Engineer: The target is molybdenum cofactor biosynthesis protein MoaD from Methanotrichaceae: MIIRLKAFARFRDLLGGEMVVELPEGSTVFELLKRLASRSTDLSDQIFDASGKVKDDVNVMVKGRHFESLEGSETVLTDGDEVALFPVVVGG

The starting antibody Fv is: VH: EVQLVESGGGLVQPGGSLRLSCAASGFSIDDYGIHWVRQAPGKGLEWVAYILEEYEFTYYADSVKGRFTISADTSKNTAYLQMNSLRAEDTAVYYCARANYYDGKFGGYMDYWGQGTLVTVSS VL: DIQMTQSPSSLSASVGDRVTITCRASQSISNFLAWYQQKPGKAPKLLIYSASRLQSGVPSRFSGSRSGTDFTLTISSLQPEDFATYYCQQSASFEGTFGQGTKVEIK

This is the structural model for those sequences.
Amino acid sequence: MIIRLKAFARFRDLLGGEMVVELPEGSTVFELLKRLASRSTDLSDQIFDASGKVKDDVNVMVKGRHFESLEGSETVLTDGDEVALFPVVVGG
Amino acid sequence: EVQLVESGGGLVQPGGSLRLSCAASGFSIDDYGIHWVRQAPGKGLEWVAYILEEYEFTYYADSVKGRFTISADTSKNTAYLQMNSLRAEDTAVYYCARANYYDGKFGGYMDYWGQGTLVTVSS
Amino acid sequence: DIQMTQSPSSLSASVGDRVTITCRASQSISNFLAWYQQKPGKAPKLLIYSASRLQSGVPSRFSGSRSGTDFTLTISSLQPEDFATYYCQQSASFEGTFGQGTKVEIK
Repeated sequence: MIIRLKAFARFRDLLGGEMVVELPEGSTVFELLKRLASRSTDLSDQIFDASGKVKDDVNVMVKGRHFESLEGSETVLTDGDEVALFPVVVGG
Repeated sequence: EVQLVESGGGLVQPGGSLRLSCAASGFSIDDYGIHWVRQAPGKGLEWVAYILEEYEFTYYADSVKGRFTISADTSKNTAYLQMNSLRAEDTAVYYCARANYYDGKFGGYMDYWGQGTLVTVSS
Repeated sequence: DIQMTQSPSSLSASVGDRVTITCRASQSISNFLAWYQQKPGKAPKLLIYSASRLQSGVPSRFSGSRSGTDFTLTISSLQPEDFATYYCQQSASFEGTFGQGTKVEIK
């Protein structure tokens, strides 16, 4: 299945602005993030903490909804889903 | 101090156009999202549109899609709502509000509001 | 689409009363819920964010709580300045959907 990823701020710097990510059918947000993290250690460190959990300042929007309002990192993705990846929107 | 000031409201005929401005001070609209929220006379609050300029996010309520366009000019620290094909049901006070977050997580709640600008769509 | 159902639509209460307003989300929104106060002729003012977090400068008599998709705003001891309309708003999506409001009238 194909995921349409938009990456912003520091994630844009590491991934480019927009990209297509191919994943197995039924893949989750967690599996998407692990695929992205495999591209570099720097990206891995910005997404995951030392325990392998998604960091609190990582925001994932799936079709305009924050993933924590869904099933969190276990949210199942669907072919053609738009996903936005961005850090803290605002300091303070 | 954080302030938002709306302007550009007025009386317009059905099918007409207006452009609202939301001038921000005390923060950069590059760093915060801006919502437009409207309130028809004697009615509740209705979300209209959202922009986060740094990320080029724009989102619209179904009631305004295709007619309204939200934009921003970071050099003027100002957000805009271009309203086309106006209808009587668009009559409202239009507020802009700053979107914020909690503890590094997206919140989308509206911590500071402008005083509003009245748009009246009437023949 | 996330719908927010707010109740009651209005209530009358006396100074000193405990007032409770509820809001229910049509889907899970986690703790992404805010409460606003609006007085006649004024812009809304943020009271509560993240379901239970008090905005700076808001009196401690205001509190928020969550049970699943049910959210509650409580005013522990109603004051004359608390006459207003109260709105909940989901913030789990870029769409900032509001409840229909609750008008609190002082008896």

Analyst: All structures and effects on binding here are computed predictions, not measured results.

Engineer: Numbering each chain sequentially, the first trial pairs VH K105N with VL Q27W. VH Lys105 forms a salt bridge with the target's Glu68, and VL Gln27 hydrogen-bonds to its Arg65. Is predicted binding diminished?

Analyst: Yes, greatly, and the model cannot place the variant reliably. Asparagine lacks lysine's charge and reach, and tryptophan may crowd Arg65, so either could be responsible.

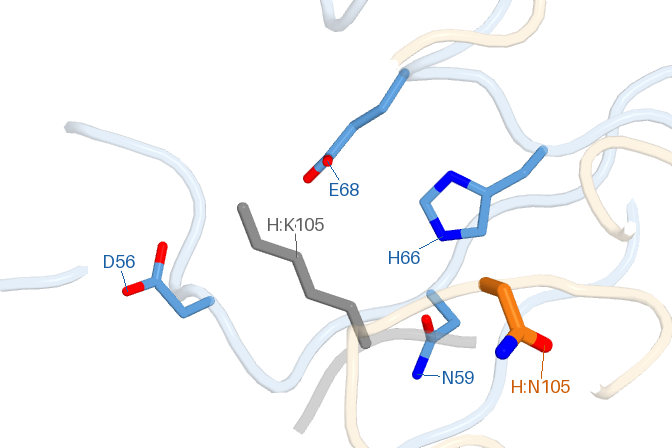
VH K105N overlaid on the earlier pose near target Asp56, Asn59, His66 and Glu68, with the old side chain gray, the new one orange and target residues blue. In every panel, a dashed line is a polar contact in that particular model; only those that persist from model to model count as bonds in the text.

Engineer: Next are VH G104T and F106T. Both original residues hydrogen-bond through their backbones to target Asn59, and Phe106 also rests against target Met61, His66 and Phe86. Is this a stronger or weaker predicted binder than the current lead?

Analyst: Weaker, with an uncertain pose. Threonine probably cannot cover the surface the ring does, and branched side chains might also strain this CDR-H3 loop.

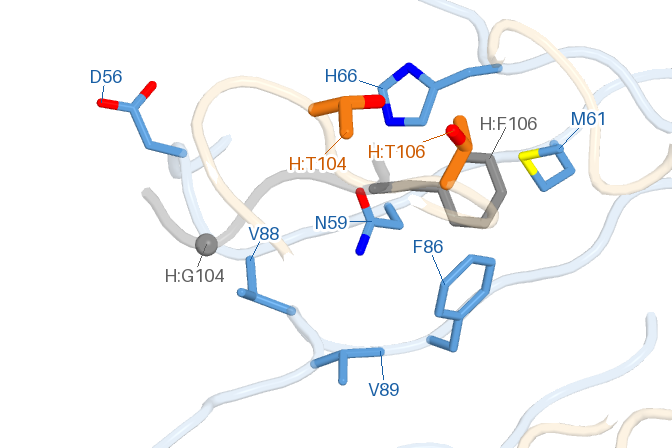
VH G104T and F106T near target Asn59, Met61, His66 and Phe86.

Engineer: VL Phe94 lies against target Met61 and Gly64, sharing a backbone hydrogen bond with the latter. What does F94G do to predicted affinity?

Analyst: Lowers it, and no dependable pose emerges. Glycine retains the backbone groups, so the likely cost is losing the ring's nonpolar contact, perhaps with added flexibility in CDR-L3.

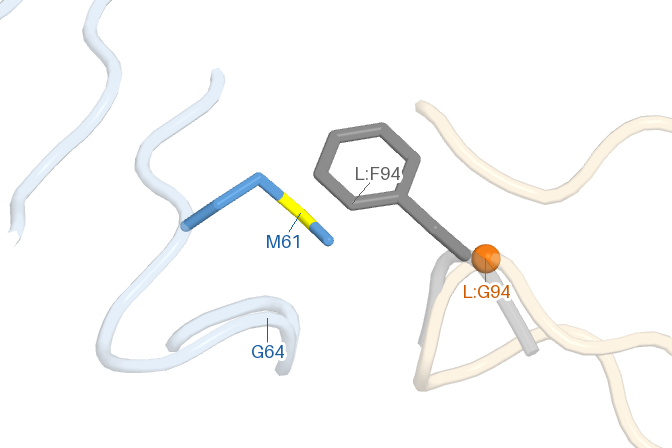
VL F94G beside target Met61 and Gly64.

Engineer: Now VH F57Y with VL A92L. VH Phe57 meets target Phe8 and Phe86, while VL Ala92 pairs its backbone with that of target His66. Is modelled binding diminished?

Analyst: Yes, sharply, and the docking becomes uncertain. A hydroxyl may sit poorly on that aromatic patch, or leucine may be too bulky where the backbones meet.

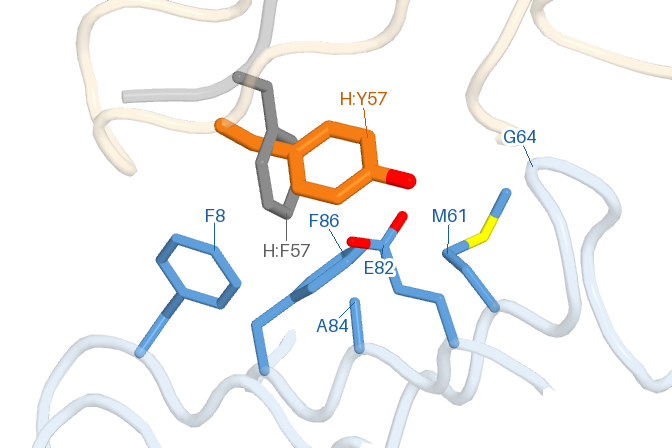
VH F57Y near target Phe8, Met61, Ala84 and Phe86.

Engineer: Take VH E54Q and Y101H. Glu54 has no persistent contact, and Tyr101 touches Val88, Val90 and Gly91 in the target's tail. Is the variant expected to be stronger or weaker?

Analyst: Neither, about on par, so the lead stays. Gln54 remains unengaged, while His101 meets target Val89 and forms a backbone hydrogen bond with Gly91. VH Phe106 loses its bond to target Asn59, so gains and losses may cancel.

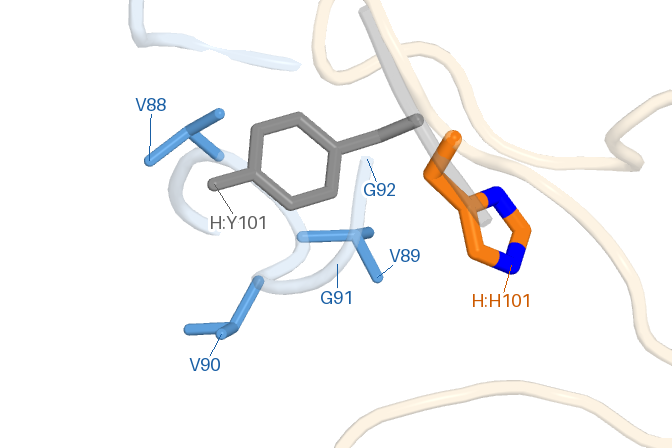
VH Y101H beside the target's tail, Val88 through Gly92.

Engineer: What do VH G104K and F106Y do to computed affinity? Again, both original backbones bond to target Asn59, and Phe106 covers the Met61 and Phe86 area.

Analyst: They lower it. Lys104 reaches target Lys55, Asp56 and Phe67 and forms a salt bridge with Glu68, while VH Lys105 loses its own. Tyr106 makes no lasting contact. The new polar contacts apparently cannot make up for the lost ones.

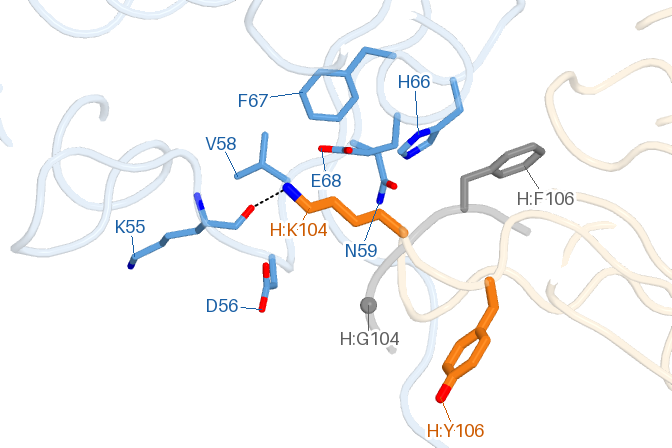
VH G104K and F106Y, with the old binder overlaid on the new pose, near target Lys55, Asp56, Asn59 and Glu68.

Engineer: Next come VL S30R and F94Q. Ser30 only grazes target Glu68 and Ser69, and Phe94 sits against target Met61 and Gly64. Is predicted binding diminished?

Analyst: Yes, severely, with no trustworthy pose. Polar glutamine is probably a poor replacement for the ring, as the glycine result would suggest, though the long arginine could also interfere.

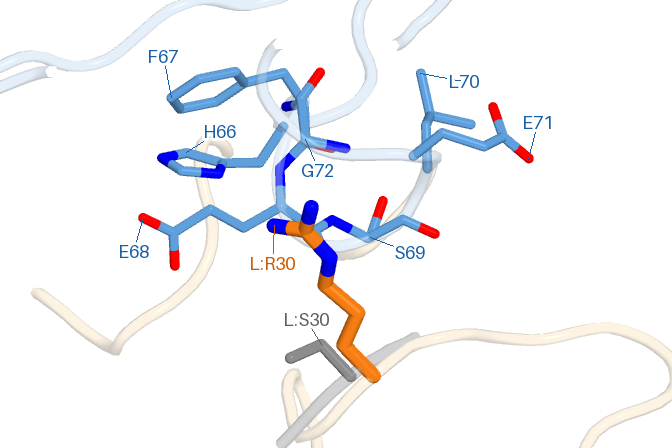
VL S30R overlaid on the earlier pose near target Glu68, Ser69 and Glu71.

Engineer: Consider VH G104K alone, replacing the glycine whose backbone bonds to target Asn59. Is it a stronger or weaker predicted binder?

Analyst: Stronger, and it becomes the current lead. Lys104 lies against target Asp57 and Val88, and VH Asp31 picks up target Val90, although VL Phe94 loses its backbone bond. Lysine's long chain and positive tip plausibly suit this partly greasy, partly acidic spot. That points to F106Y as the liability in the earlier pairing.

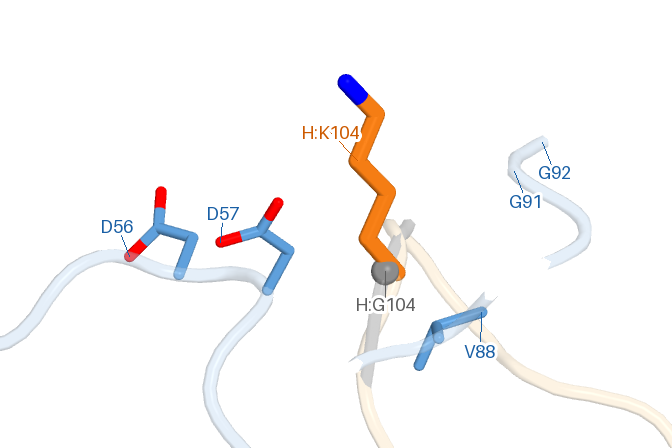
VH G104K near target Asp56, Asp57 and Val88.

Engineer: On that lead, what do VH F106Y and VL S28D do to expected affinity? VH Phe106 contacts target Asn59, Met61, His66 and Phe86, and the VL Ser28 backbone bonds to target Arg65.

Analyst: They lower it greatly, leaving the pose unresolved. Tyrosine's hydroxyl again seems unwelcome at this site, but the aspartate may share the blame.

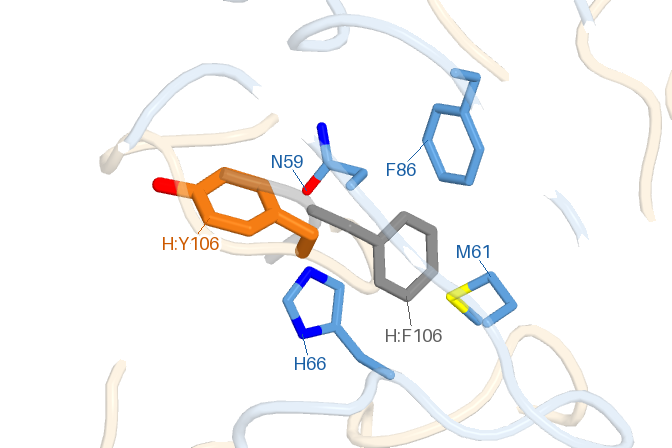
VH F106Y among target Asn59, Met61, His66 and Phe86.

Engineer: Now VH Y32W and VL F94H. In this lead, VH Tyr32 just brushes target Val90, and VL Phe94 touches target Met61 and Gly64. Is computed binding diminished?

Analyst: Yes, by a wide margin, and the placement is unreliable. Histidine keeps a ring but is smaller and more polar, which may weaken the Met61 contact. Tryptophan's bulk is another possible cause.

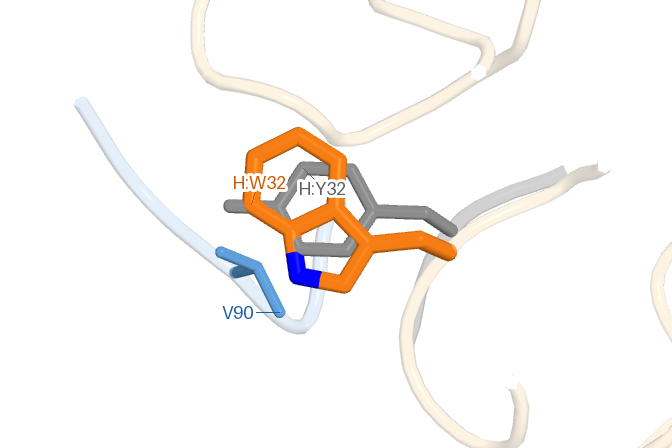
VH Y32W overlaid on the earlier pose beside target Val90.

Engineer: VH F106D and VL S28E replace the ring by target Met61 and Phe86 and the serine bonded to target Arg65. Is the variant predicted to be stronger or weaker?

Analyst: Weaker. Asp106 has no stable contact, whereas VL Glu28 keeps the backbone bond to Arg65. A carboxylate probably cannot settle on the largely nonpolar surface that suits phenylalanine, though glutamate's effect is not separated out.

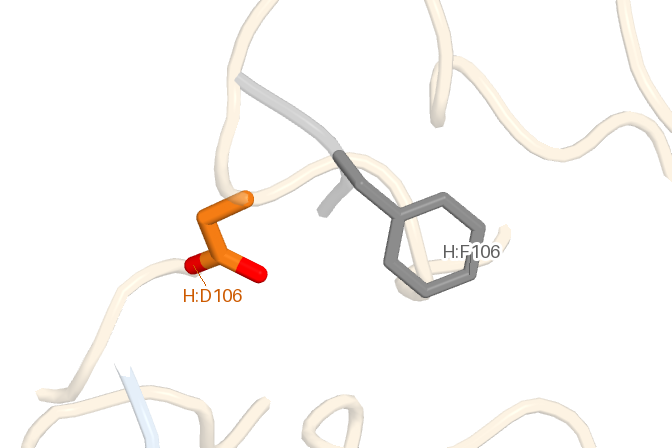
VH F106D, with the old binder overlaid on the new pose and no target residue close enough to draw.

Engineer: What do VH K104F and VL S28D do to modelled affinity? VH Lys104 touches target Asp57 and Val88, and VL Ser28 has its backbone bond to target Arg65.

Analyst: They lower it substantially. VH Phe104 keeps Asp57 but loses Val88, and VL Asp28 keeps the bond. Removing a positive charge near target aspartates may hurt. However, every variant with an acid at VL 28 also fares poorly, for reasons its contacts don't reveal.

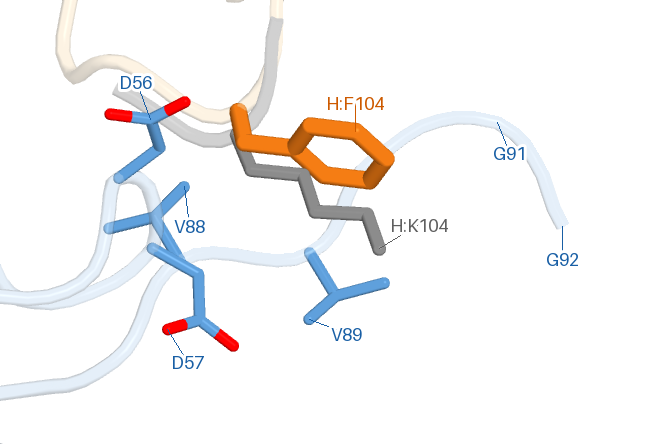
VH K104F near target Asp56, Asp57 and Val88.

Engineer: Next is VH K105R with VL S93L. VH Lys105 now engages target Asp56 as well as Glu68, while VL Ser93 skims target Gly64 and Arg65. Is predicted binding diminished?

Analyst: Yes, heavily, and the model settles on no clear pose. Arginine preserves the charge, so its broader tip may fit badly, or leucine may crowd the target's loop.

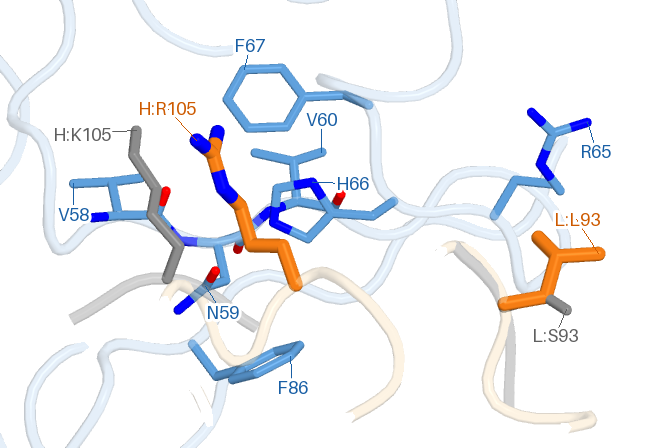
VH K105R and VL S93L overlaid on the earlier pose near target Asn59, Arg65, His66 and Phe67.

Engineer: Then VL S30W and S93V. Ser30 rests against target Ser69, and Ser93 lies at the edge of target Gly64 and Arg65. Stronger or weaker, by prediction?

Analyst: Much weaker, with the pose in doubt. Both swap a small polar residue for a larger nonpolar one, so crowding is plausible at either position.

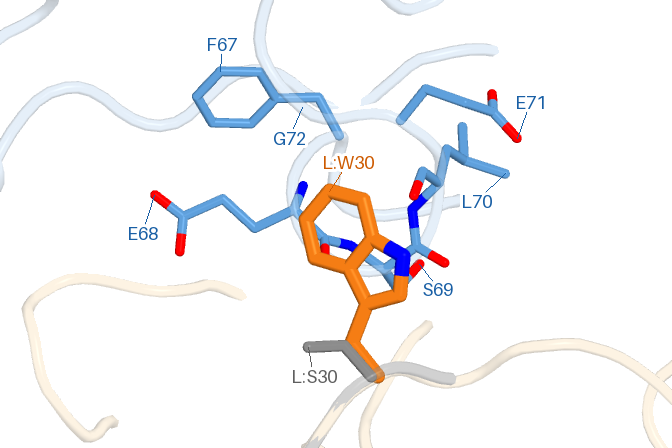
VL S30W overlaid on the earlier pose near target Glu68, Ser69 and Glu71.

Engineer: VH Gly107 makes no regular contact, and VL Ile29 lightly touches target Arg65 and Ser69. What do VH G107P and VL I29V do to expected affinity?

Analyst: They raise it greatly, and both join the lead. VH Pro107 meets target Met61, and VL Val29 still grazes Ser69. Elsewhere, VH Glu56 gains a salt bridge with target Arg12, VL Ser28 bonds to the Ser69 backbone, and VH Phe106 trades side-chain contact with His66 for Asn59. Proline may stiffen CDR-H3 and valine may let CDR-L1 settle, but neither is tested alone.

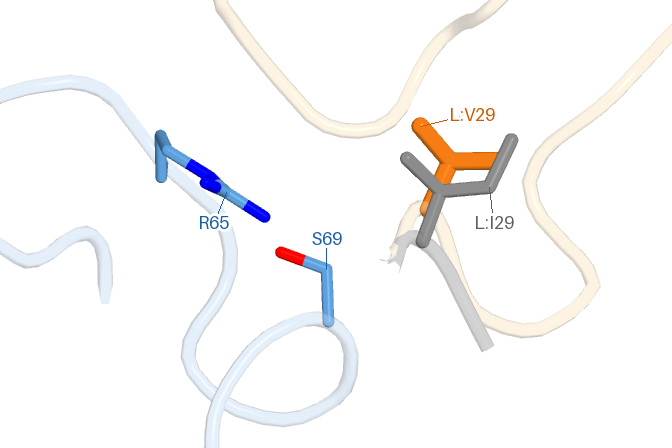
VL I29V near target Arg65 and Ser69.

Engineer: VL Gln27 hydrogen-bonds to target Arg65. Is modelled binding diminished in the Q27R variant?

Analyst: No, it is essentially undiminished, and the lead keeps glutamine. Arg27 lies against Arg65 without the hydrogen bond, bringing like charges close. Contact between the side chains may offset the repulsion.

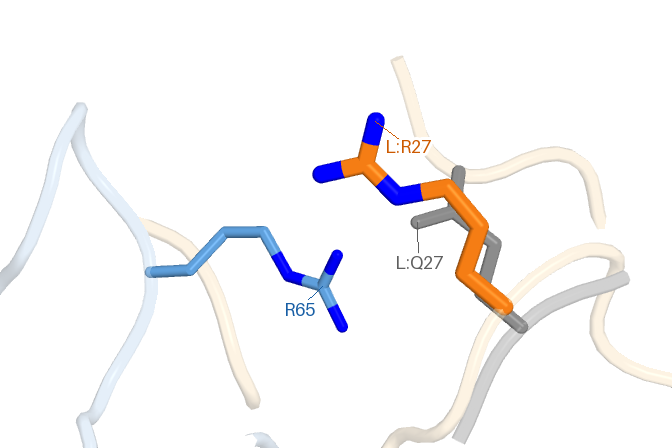
VL Q27R beside target Arg65.

Engineer: VH Tyr32 now rests against target Gly91. Is Y32F a stronger or weaker predicted binder than the current lead?

Analyst: Neither, about level, so tyrosine stays. Phenylalanine makes the same contact, suggesting that the hydroxyl adds little here.

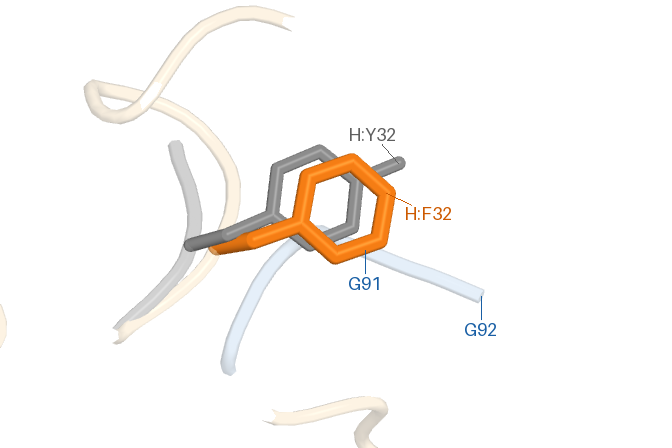
VH Y32F beside target Gly91 and Gly92.

Engineer: Neither VH Gly108 nor VL Gly96 consistently touches the target. What do VH G108S and VL G96M do to computed affinity?

Analyst: They raise it, and both are kept. Neither new residue engages the target, but VH Tyr55 gains a hydrogen bond to the target's Val89 backbone and VL Gln27 adds contact with Arg65, while VH Asp31 loses Val90. The benefit is presumably indirect, perhaps from steadier CDR3 loops.

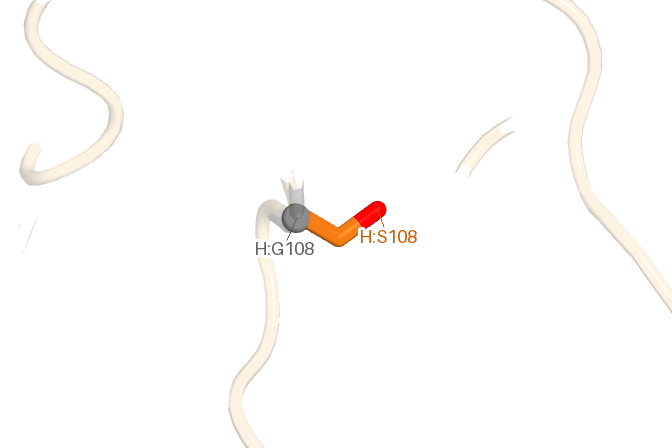
VH G108S, with no target residue close enough to draw.

Engineer: Which design is best overall?

Analyst: That one, carrying VH G104K, G107P and G108S with VL I29V and G96M. It is predicted to bind far better than the start, with a confidently modelled interface: VH: EVQLVESGGGLVQPGGSLRLSCAASGFSIDDYGIHWVRQAPGKGLEWVAYILEEYEFTYYADSVKGRFTISADTSKNTAYLQMNSLRAEDTAVYYCARANYYDKKFPSYMDYWGQGTLVTVSS VL: DIQMTQSPSSLSASVGDRVTITCRASQSVSNFLAWYQQKPGKAPKLLIYSASRLQSGVPSRFSGSRSGTDFTLTISSLQPEDFATYYCQQSASFEMTFGQGTKVEIK

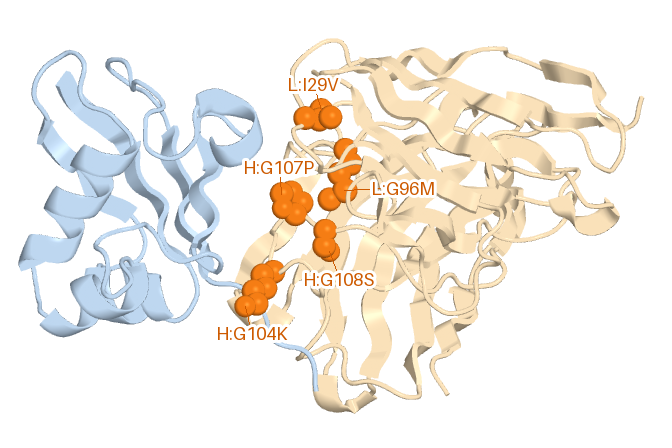
The final complex, with the target pale blue, the binder pale orange and side chains that differ from the start as orange spheres.

Engineer: What does this target want from a binder?

Analyst: The predictions favor aromatic cover for the target's strand face around Phe8, Met61 and Phe86, supplied by VH Tyr55, Phe57 and Phe106 and VL Phe94, with VH Pro107 alongside. They favor lysine at VH 104, near target Asp57 and Val88, and salt bridges from VH Lys105 to target Glu68 and VH Glu56 to target Arg12. Backbone hydrogen bonds tie CDR-H3 to target Asn59, and VL 28, 92 and 94 to the Gly64 to His66 loop.

VH 32 and VL 27 tolerate some change, as VH 101 seems to, and replacing glycines at the back of the interface may help. The predictions argue against small or polar replacements for VL Phe94 and VH Phe106, including tyrosine at the latter. Acids at VL 28 and larger side chains at VL 30, 92 and 93 also look risky, though that evidence comes only from paired substitutions.